The target is DNA-directed RNA polymerase subunit F from Archaea: MIHTKTPLTLVEVKEIVSKLEEKQELKAYLKKFTKLSKDKAEKLKEELAGLNNLKMKEEHVVKIIDFLPMDAEDLNKIFIDVSLTEEEINAIVEIVKKYGS

The starting binder is an antibody Fv, with its heavy chain (HC) and light chain (LC) each numbered sequentially: VH: EVQLVESGGGLVKPGGSLRLSCAASGFEFDNFRMHWVRQTPEKRLEWVATINYRGDETYFPDSVKGRFTISRDNAKNSLYLQMNSLRAEDTAVYYCARDRLPFYSGGSYQMAVWGQGTTVTVSS VL: DIVMTQTPLSLSVTPGQPASISCKSSQRLLDDDGNNLLNWYLQKPGQSPQLLIYYASSLKSGVPDRFSGSGSGTDFTLKISRVEAEDVGVYYCMQSLQGLPTFGGGTKVEIK

All structures and binding outcomes described here are computed predictions, and none has been measured.

The first candidate carries HC N31→M in CDR-H1, a substitution predicted to destabilize the complex. A polar amide gives way to a longer, hydrophobic side chain, but neither version of the antibody is placed reliably on the target, so contacts cannot explain the difference. The starting design remains the running best.

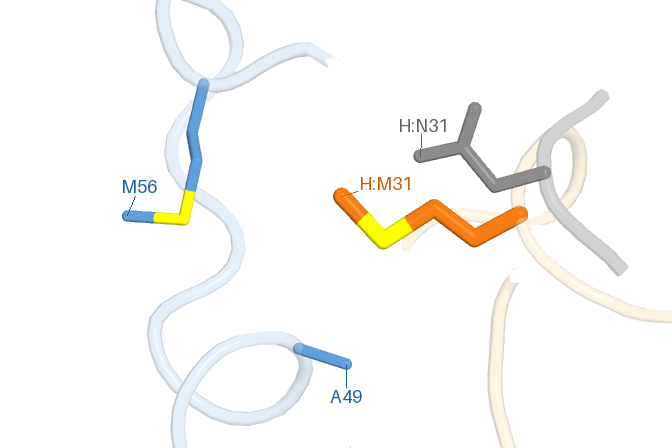
HC N31→M is shown with the old side chain in gray, the new one in orange, and target A49 and M56 in blue. Each close-up shows one of several predicted models, with close polar atoms joined by dashes; the description keeps to bonds found in a majority of the models.

With HC R54→K in CDR-H2 and HC A112→D in CDR-H3, the modelled interaction gets weaker. One substitution preserves a positive charge and the other adds a negative one. The binding geometry is still uncertain, and their effects cannot be separated.

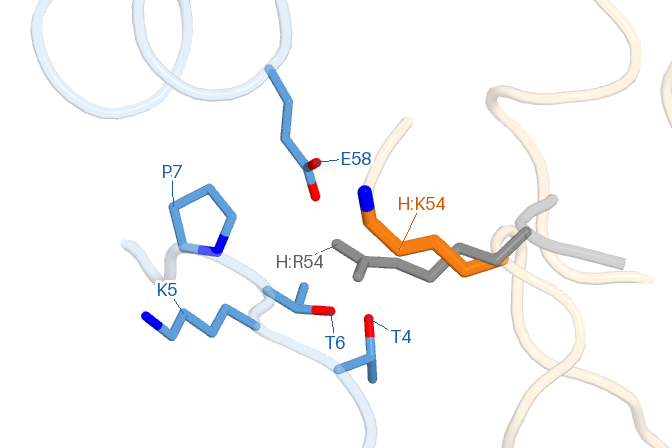
HC R54→K is shown with target T4, K5, T6, P7 and E58.

HC R100→Y, in CDR-H3, is predicted to destabilize the complex relative to the starting design. The loop trades a flexible cation for a neutral aromatic ring. The lost charge may matter, although there is no dependable pose in which to check this.

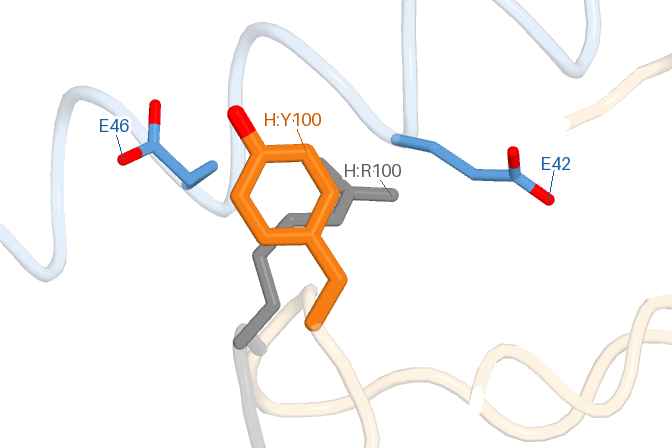
HC R100→Y appears beside target E42 and E46.

The next candidate introduces HC E28→V in CDR-H1, and the modelled interaction gets much stronger. The antibody now adopts a well-defined pose, with HC V28 resting against target N52 and L54. A small hydrophobic side chain plausibly suits the leucine of this target loop better than a carboxylate, which is costly to withdraw from water. This candidate becomes the running best.

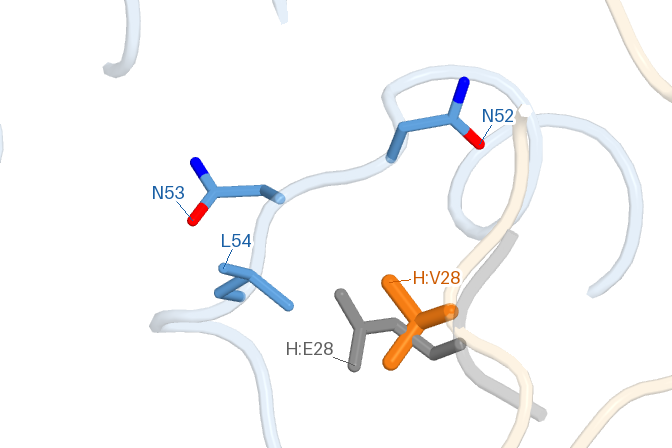
HC E28→V is drawn with target N52, N53 and L54.

Together, HC V28→L and the CDR-H3 substitution HC F103→K are predicted to destabilize the complex severely. In the running best, HC F103 lies against target K45, K57, E58 and V61 and makes a backbone hydrogen bond to target K45. The candidate no longer has a reliable placement. Lysine would bring a positive charge close to two target lysines, while leucine may fit the target's N52 and L54 less well than valine. Either could contribute, and neither is kept.

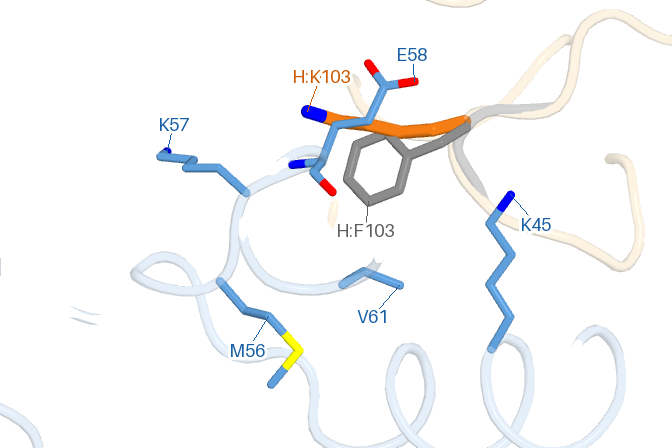
HC F103→K is shown with target K45, M56, K57, E58 and V61, with the candidate superimposed on the earlier design's pose.

HC N31→M returns, now alongside HC V28, and this time it is predicted to stabilize the complex. The asparagine only grazes target M56, whereas methionine settles against both A49 and M56 of the target. HC F32 also gains contact with target A49, although HC F103 loses its packing against target K45. Methionine seems to suit this small hydrophobic patch, and the contrast with the first candidate suggests that it helps only once the loop is seated. HC M31 joins the running best.

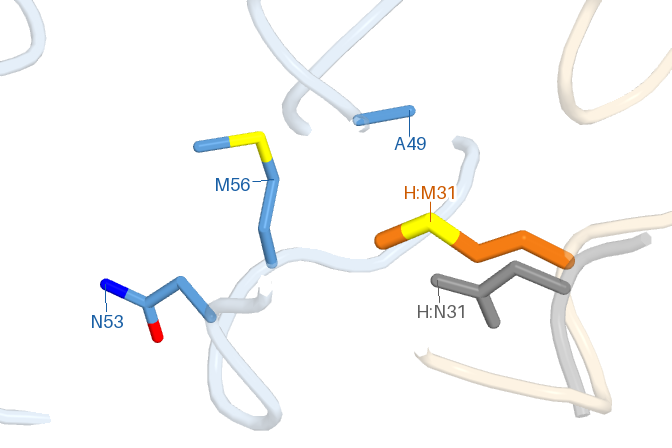
HC N31→M appears with target A49, N53 and M56.

When HC R100→N is combined with LC D33→S in CDR-L1, the modelled interaction gets far weaker. Before the change, HC R100 forms salt bridges with E42 and E46 on a target helix, and LC D33 forms one with target K38. Afterwards, the asparagine offers only a hydrogen bond to target E46, and the serine contacts and hydrogen-bonds to target E15 instead. New contacts from LC D32, N35 and K60 to target K19, E15 and E46, respectively, do not compensate. Lost charge pairing is the likely cause, though each substitution's share is unknown.

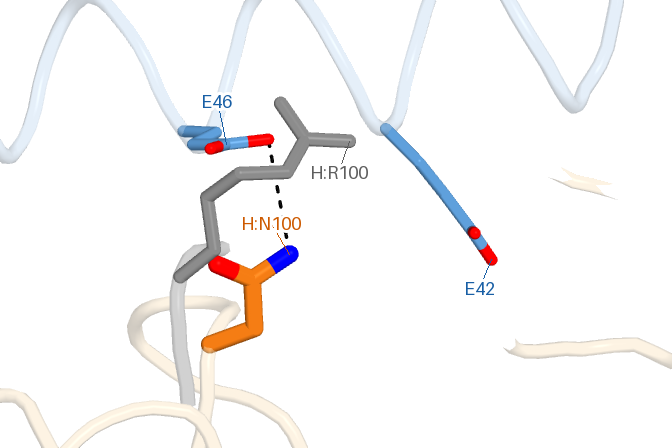
HC R100→N is shown next to target E42 and E46.

On its own, HC R100→N is also predicted to destabilize the complex greatly. The salt bridges to target E42 and E46 disappear, and the asparagine scarcely reaches the latter. LC K60 again pairs with target E46 without making up the loss. This isolates the importance of the arginine, whose length and charge probably let it span two glutamates one helical turn apart.

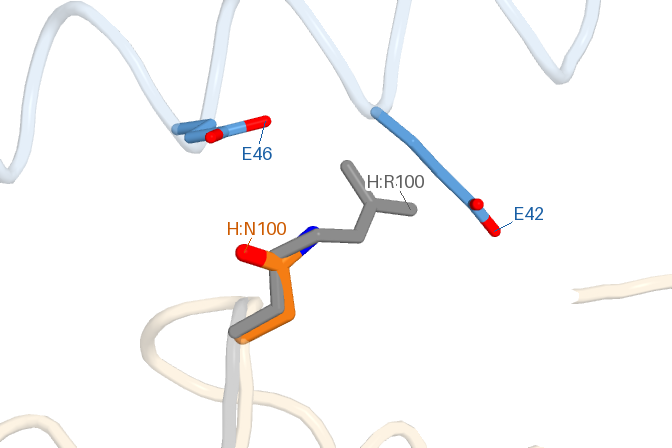
Target E42 and E46 are drawn around the single substitution HC R100→N.

HC F103→H makes the modelled interaction much weaker. Phenylalanine covers target K57, E58 and V61, but with histidine the antibody cannot be positioned with confidence. A ring alone appears insufficient: the smaller, more polar imidazole is presumably a poor partner for the valine and for the aliphatic stems of the two charged residues.

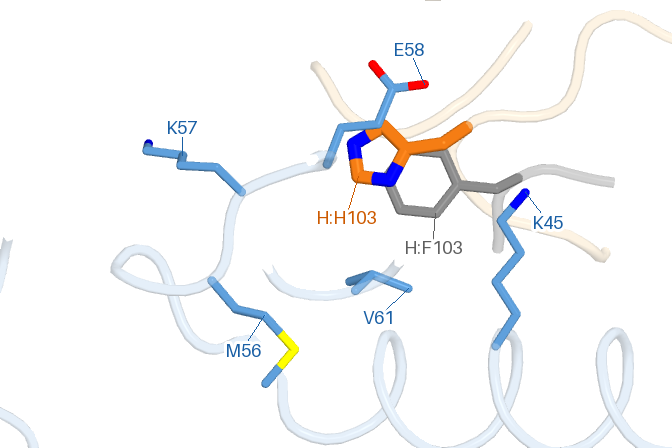
HC F103→H is shown among target K45, M56, K57, E58 and V61.

Nearby in CDR-H3, HC L101→H is predicted to destabilize the complex markedly. Leucine leans on target E42, whereas histidine touches both target E42 and E46, and the pose shifts. Touching more residues need not mean a better fit. The rigid, polar ring may disturb the arrangement around the same glutamates that HC R100 engages in the running best.

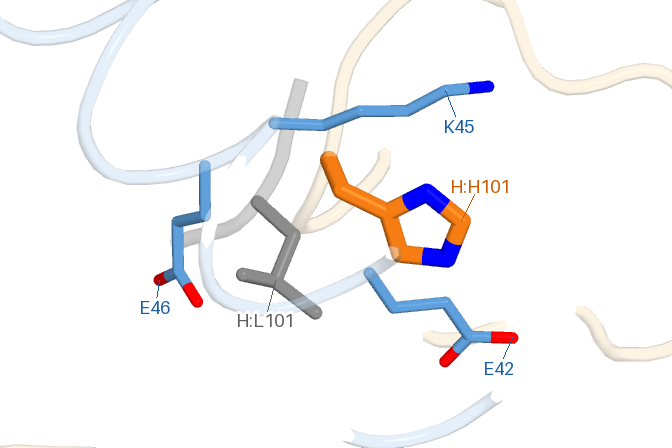
HC L101→H appears alongside target E42, K45 and E46.

With HC F103→L, the modelled interaction gets far weaker. Leucine preserves the backbone hydrogen bond to target K45 and the packing against target E58 and V61, but loses target K57. HC M31 exchanges its contact with target A49 for one with target K57, and LC Y55 in CDR-L2 stops packing against target E42. Hydrophobicity alone thus seems insufficient too, and the site appears to favor a broad, flat, largely nonpolar side chain.

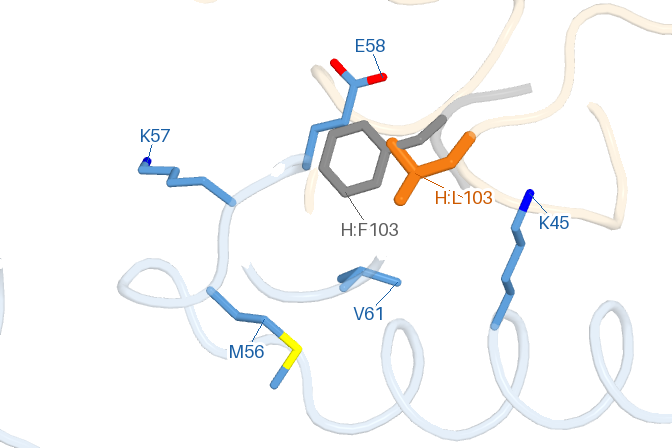
HC F103→L is drawn with target K45, M56, K57, E58 and V61.

Pairing HC D30→E in CDR-H1 with HC R54→K is predicted to stabilize the complex. The aspartate has no consistent partner, while glutamate, longer by one methylene, forms a salt bridge with target K57. HC position 54 only brushes target E58, whether it holds arginine or lysine. The added reach at HC position 30 is therefore the more plausible explanation, although no candidate tests it alone. Both substitutions pass into the running best.

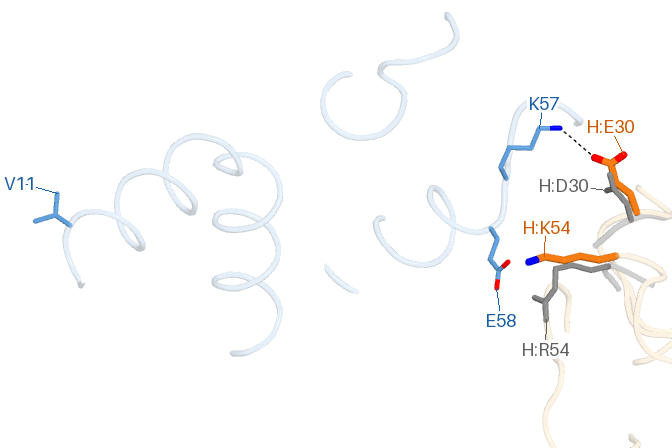
HC R54→K and HC D30→E are shown with target V11, K57 and E58.

HC L101→I together with HC F103→Y leaves the modelled interaction essentially unchanged. Isoleucine keeps the contact with target E42 and adds one with target K45. Tyrosine reproduces the phenylalanine's backbone hydrogen bond and its packing against target K57, E58 and V61. Between them, HC P102 gains contact with target E46 but loses a backbone hydrogen bond to target K45. Tyrosine seems tolerated in this pairing, probably because it retains the six-membered ring. The running best stays as it is.

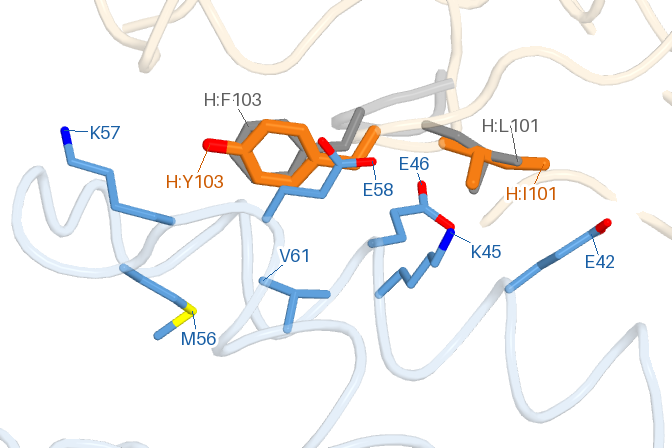
HC F103→Y and HC L101→I appear with target E42, K45, E46, M56, K57, E58 and V61.

A candidate bearing HC L101→V and, in CDR-L1, LC N35→D gives a stronger modelled interaction. Valine touches target K45 as well as E42, and HC P102 again loses its backbone hydrogen bond. LC N35 makes only marginal contact with target K38, but aspartate forms a salt bridge with it, and LC D31 gains one too. Together with LC D33, they surround the lysine with negative charge. Because valine's contacts resemble those of isoleucine in the preceding candidate, this acidic cluster may be the main benefit, but neither substitution is isolated. Both are carried forward.

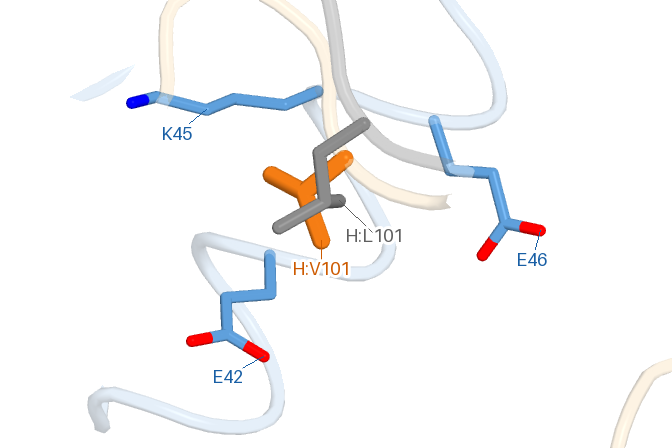
HC L101→V is shown beside target E42, K45 and E46.

HC F27→T in CDR-H1, combined with HC R100→N, is predicted to destabilize the complex substantially. HC position 27 hardly touches target N52 before or after the change. The asparagine contacts and hydrogen-bonds to target E46, but the arginine's salt bridges are gone. Other groups engage the glutamates without restoring the interaction: HC Q110 hydrogen-bonds to target E42, while LC K60 forms a salt bridge and LC S61 a hydrogen bond with target E46. The result agrees with the earlier cost of removing the arginine, though the threonine may add a penalty of its own.

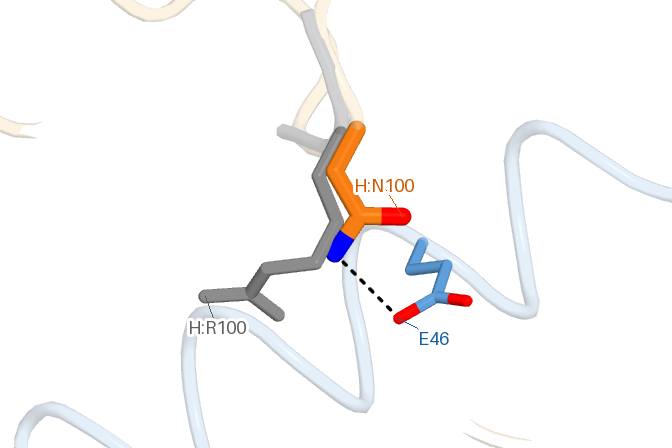
HC R100→N is shown with target E46, with the earlier binder superimposed on the candidate's pose.

With HC Y53→N in CDR-H2 and HC F103→K, the modelled interaction gets much weaker. In the running best, HC Y53 lies against target E58 and hydrogen-bonds to it, while HC F103 covers target K57, E58 and V61. The candidate has no dependable pose. Removing both rings probably strips this patch of its packing partners, consistent with the other results at HC position 103, but the separate cost of losing the tyrosine is unknown.

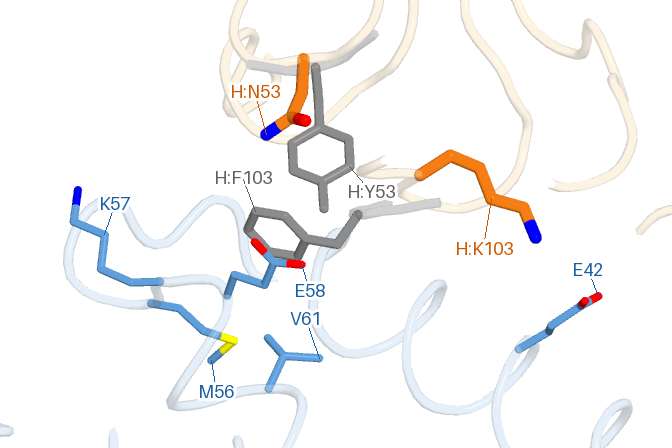
HC F103→K and HC Y53→N are drawn with target E42, M56, K57, E58 and V61, with the candidate overlaid on the earlier design's pose.

The best design overall combines HC E28→V, D30→E, N31→M, R54→K and L101→V with LC N35→D. Its modelled interaction is far stronger than that of the starting design, and its interface is predicted with confidence.

Its sequence is: VH: EVQLVESGGGLVKPGGSLRLSCAASGFVFEMFRMHWVRQTPEKRLEWVATINYKGDETYFPDSVKGRFTISRDNAKNSLYLQMNSLRAEDTAVYYCARDRVPFYSGGSYQMAVWGQGTTVTVSS VL: DIVMTQTPLSLSVTPGQPASISCKSSQRLLDDDGDNLLNWYLQKPGQSPQLLIYYASSLKSGVPDRFSGSGSGTDFTLKISRVEAEDVGVYYCMQSLQGLPTFGGGTKVEIK

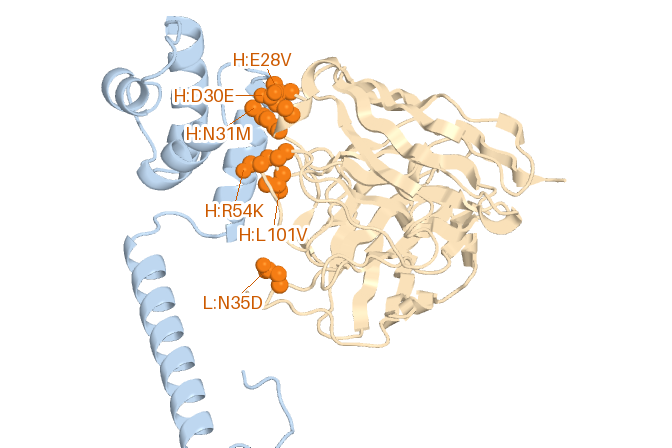
The whole final complex is shown with the target in pale blue, the binder in pale orange, and the side chains that differ from the start as orange spheres.

Against this target, the predictions favor nonpolar packing supported by matched charges. In CDR-H1, they favor a compact hydrophobic residue such as valine at HC position 28, against target N52 and L54, with the backbone at HC G26 and V28 hydrogen-bonding to target N52. Once that valine is present, methionine is preferred at HC position 31, covering target A49 and M56 beside HC F32. HC position 103 calls for a six-membered aromatic ring over target K57, E58 and V61, either phenylalanine or apparently tyrosine, and HC position 101 suits an aliphatic side chain near target E42 and K45. HC Y53 and LC Y55 add packing and hydrogen bonds at target E58 and E42, respectively.

The favored charges are arginine at HC position 100, bridging target E42 and E46, and, on evidence from paired substitutions, glutamate at HC position 30 for target K57 and aspartate at LC position 35, joining LC D31 and D33 around target K38. The predictions argue against glutamate at HC position 28, asparagine or tyrosine at HC position 100, histidine at HC position 101, and histidine, leucine or probably lysine at HC position 103. In these models, contacts gained elsewhere do not repay the loss of the HC R100 salt bridges or the HC F103 ring.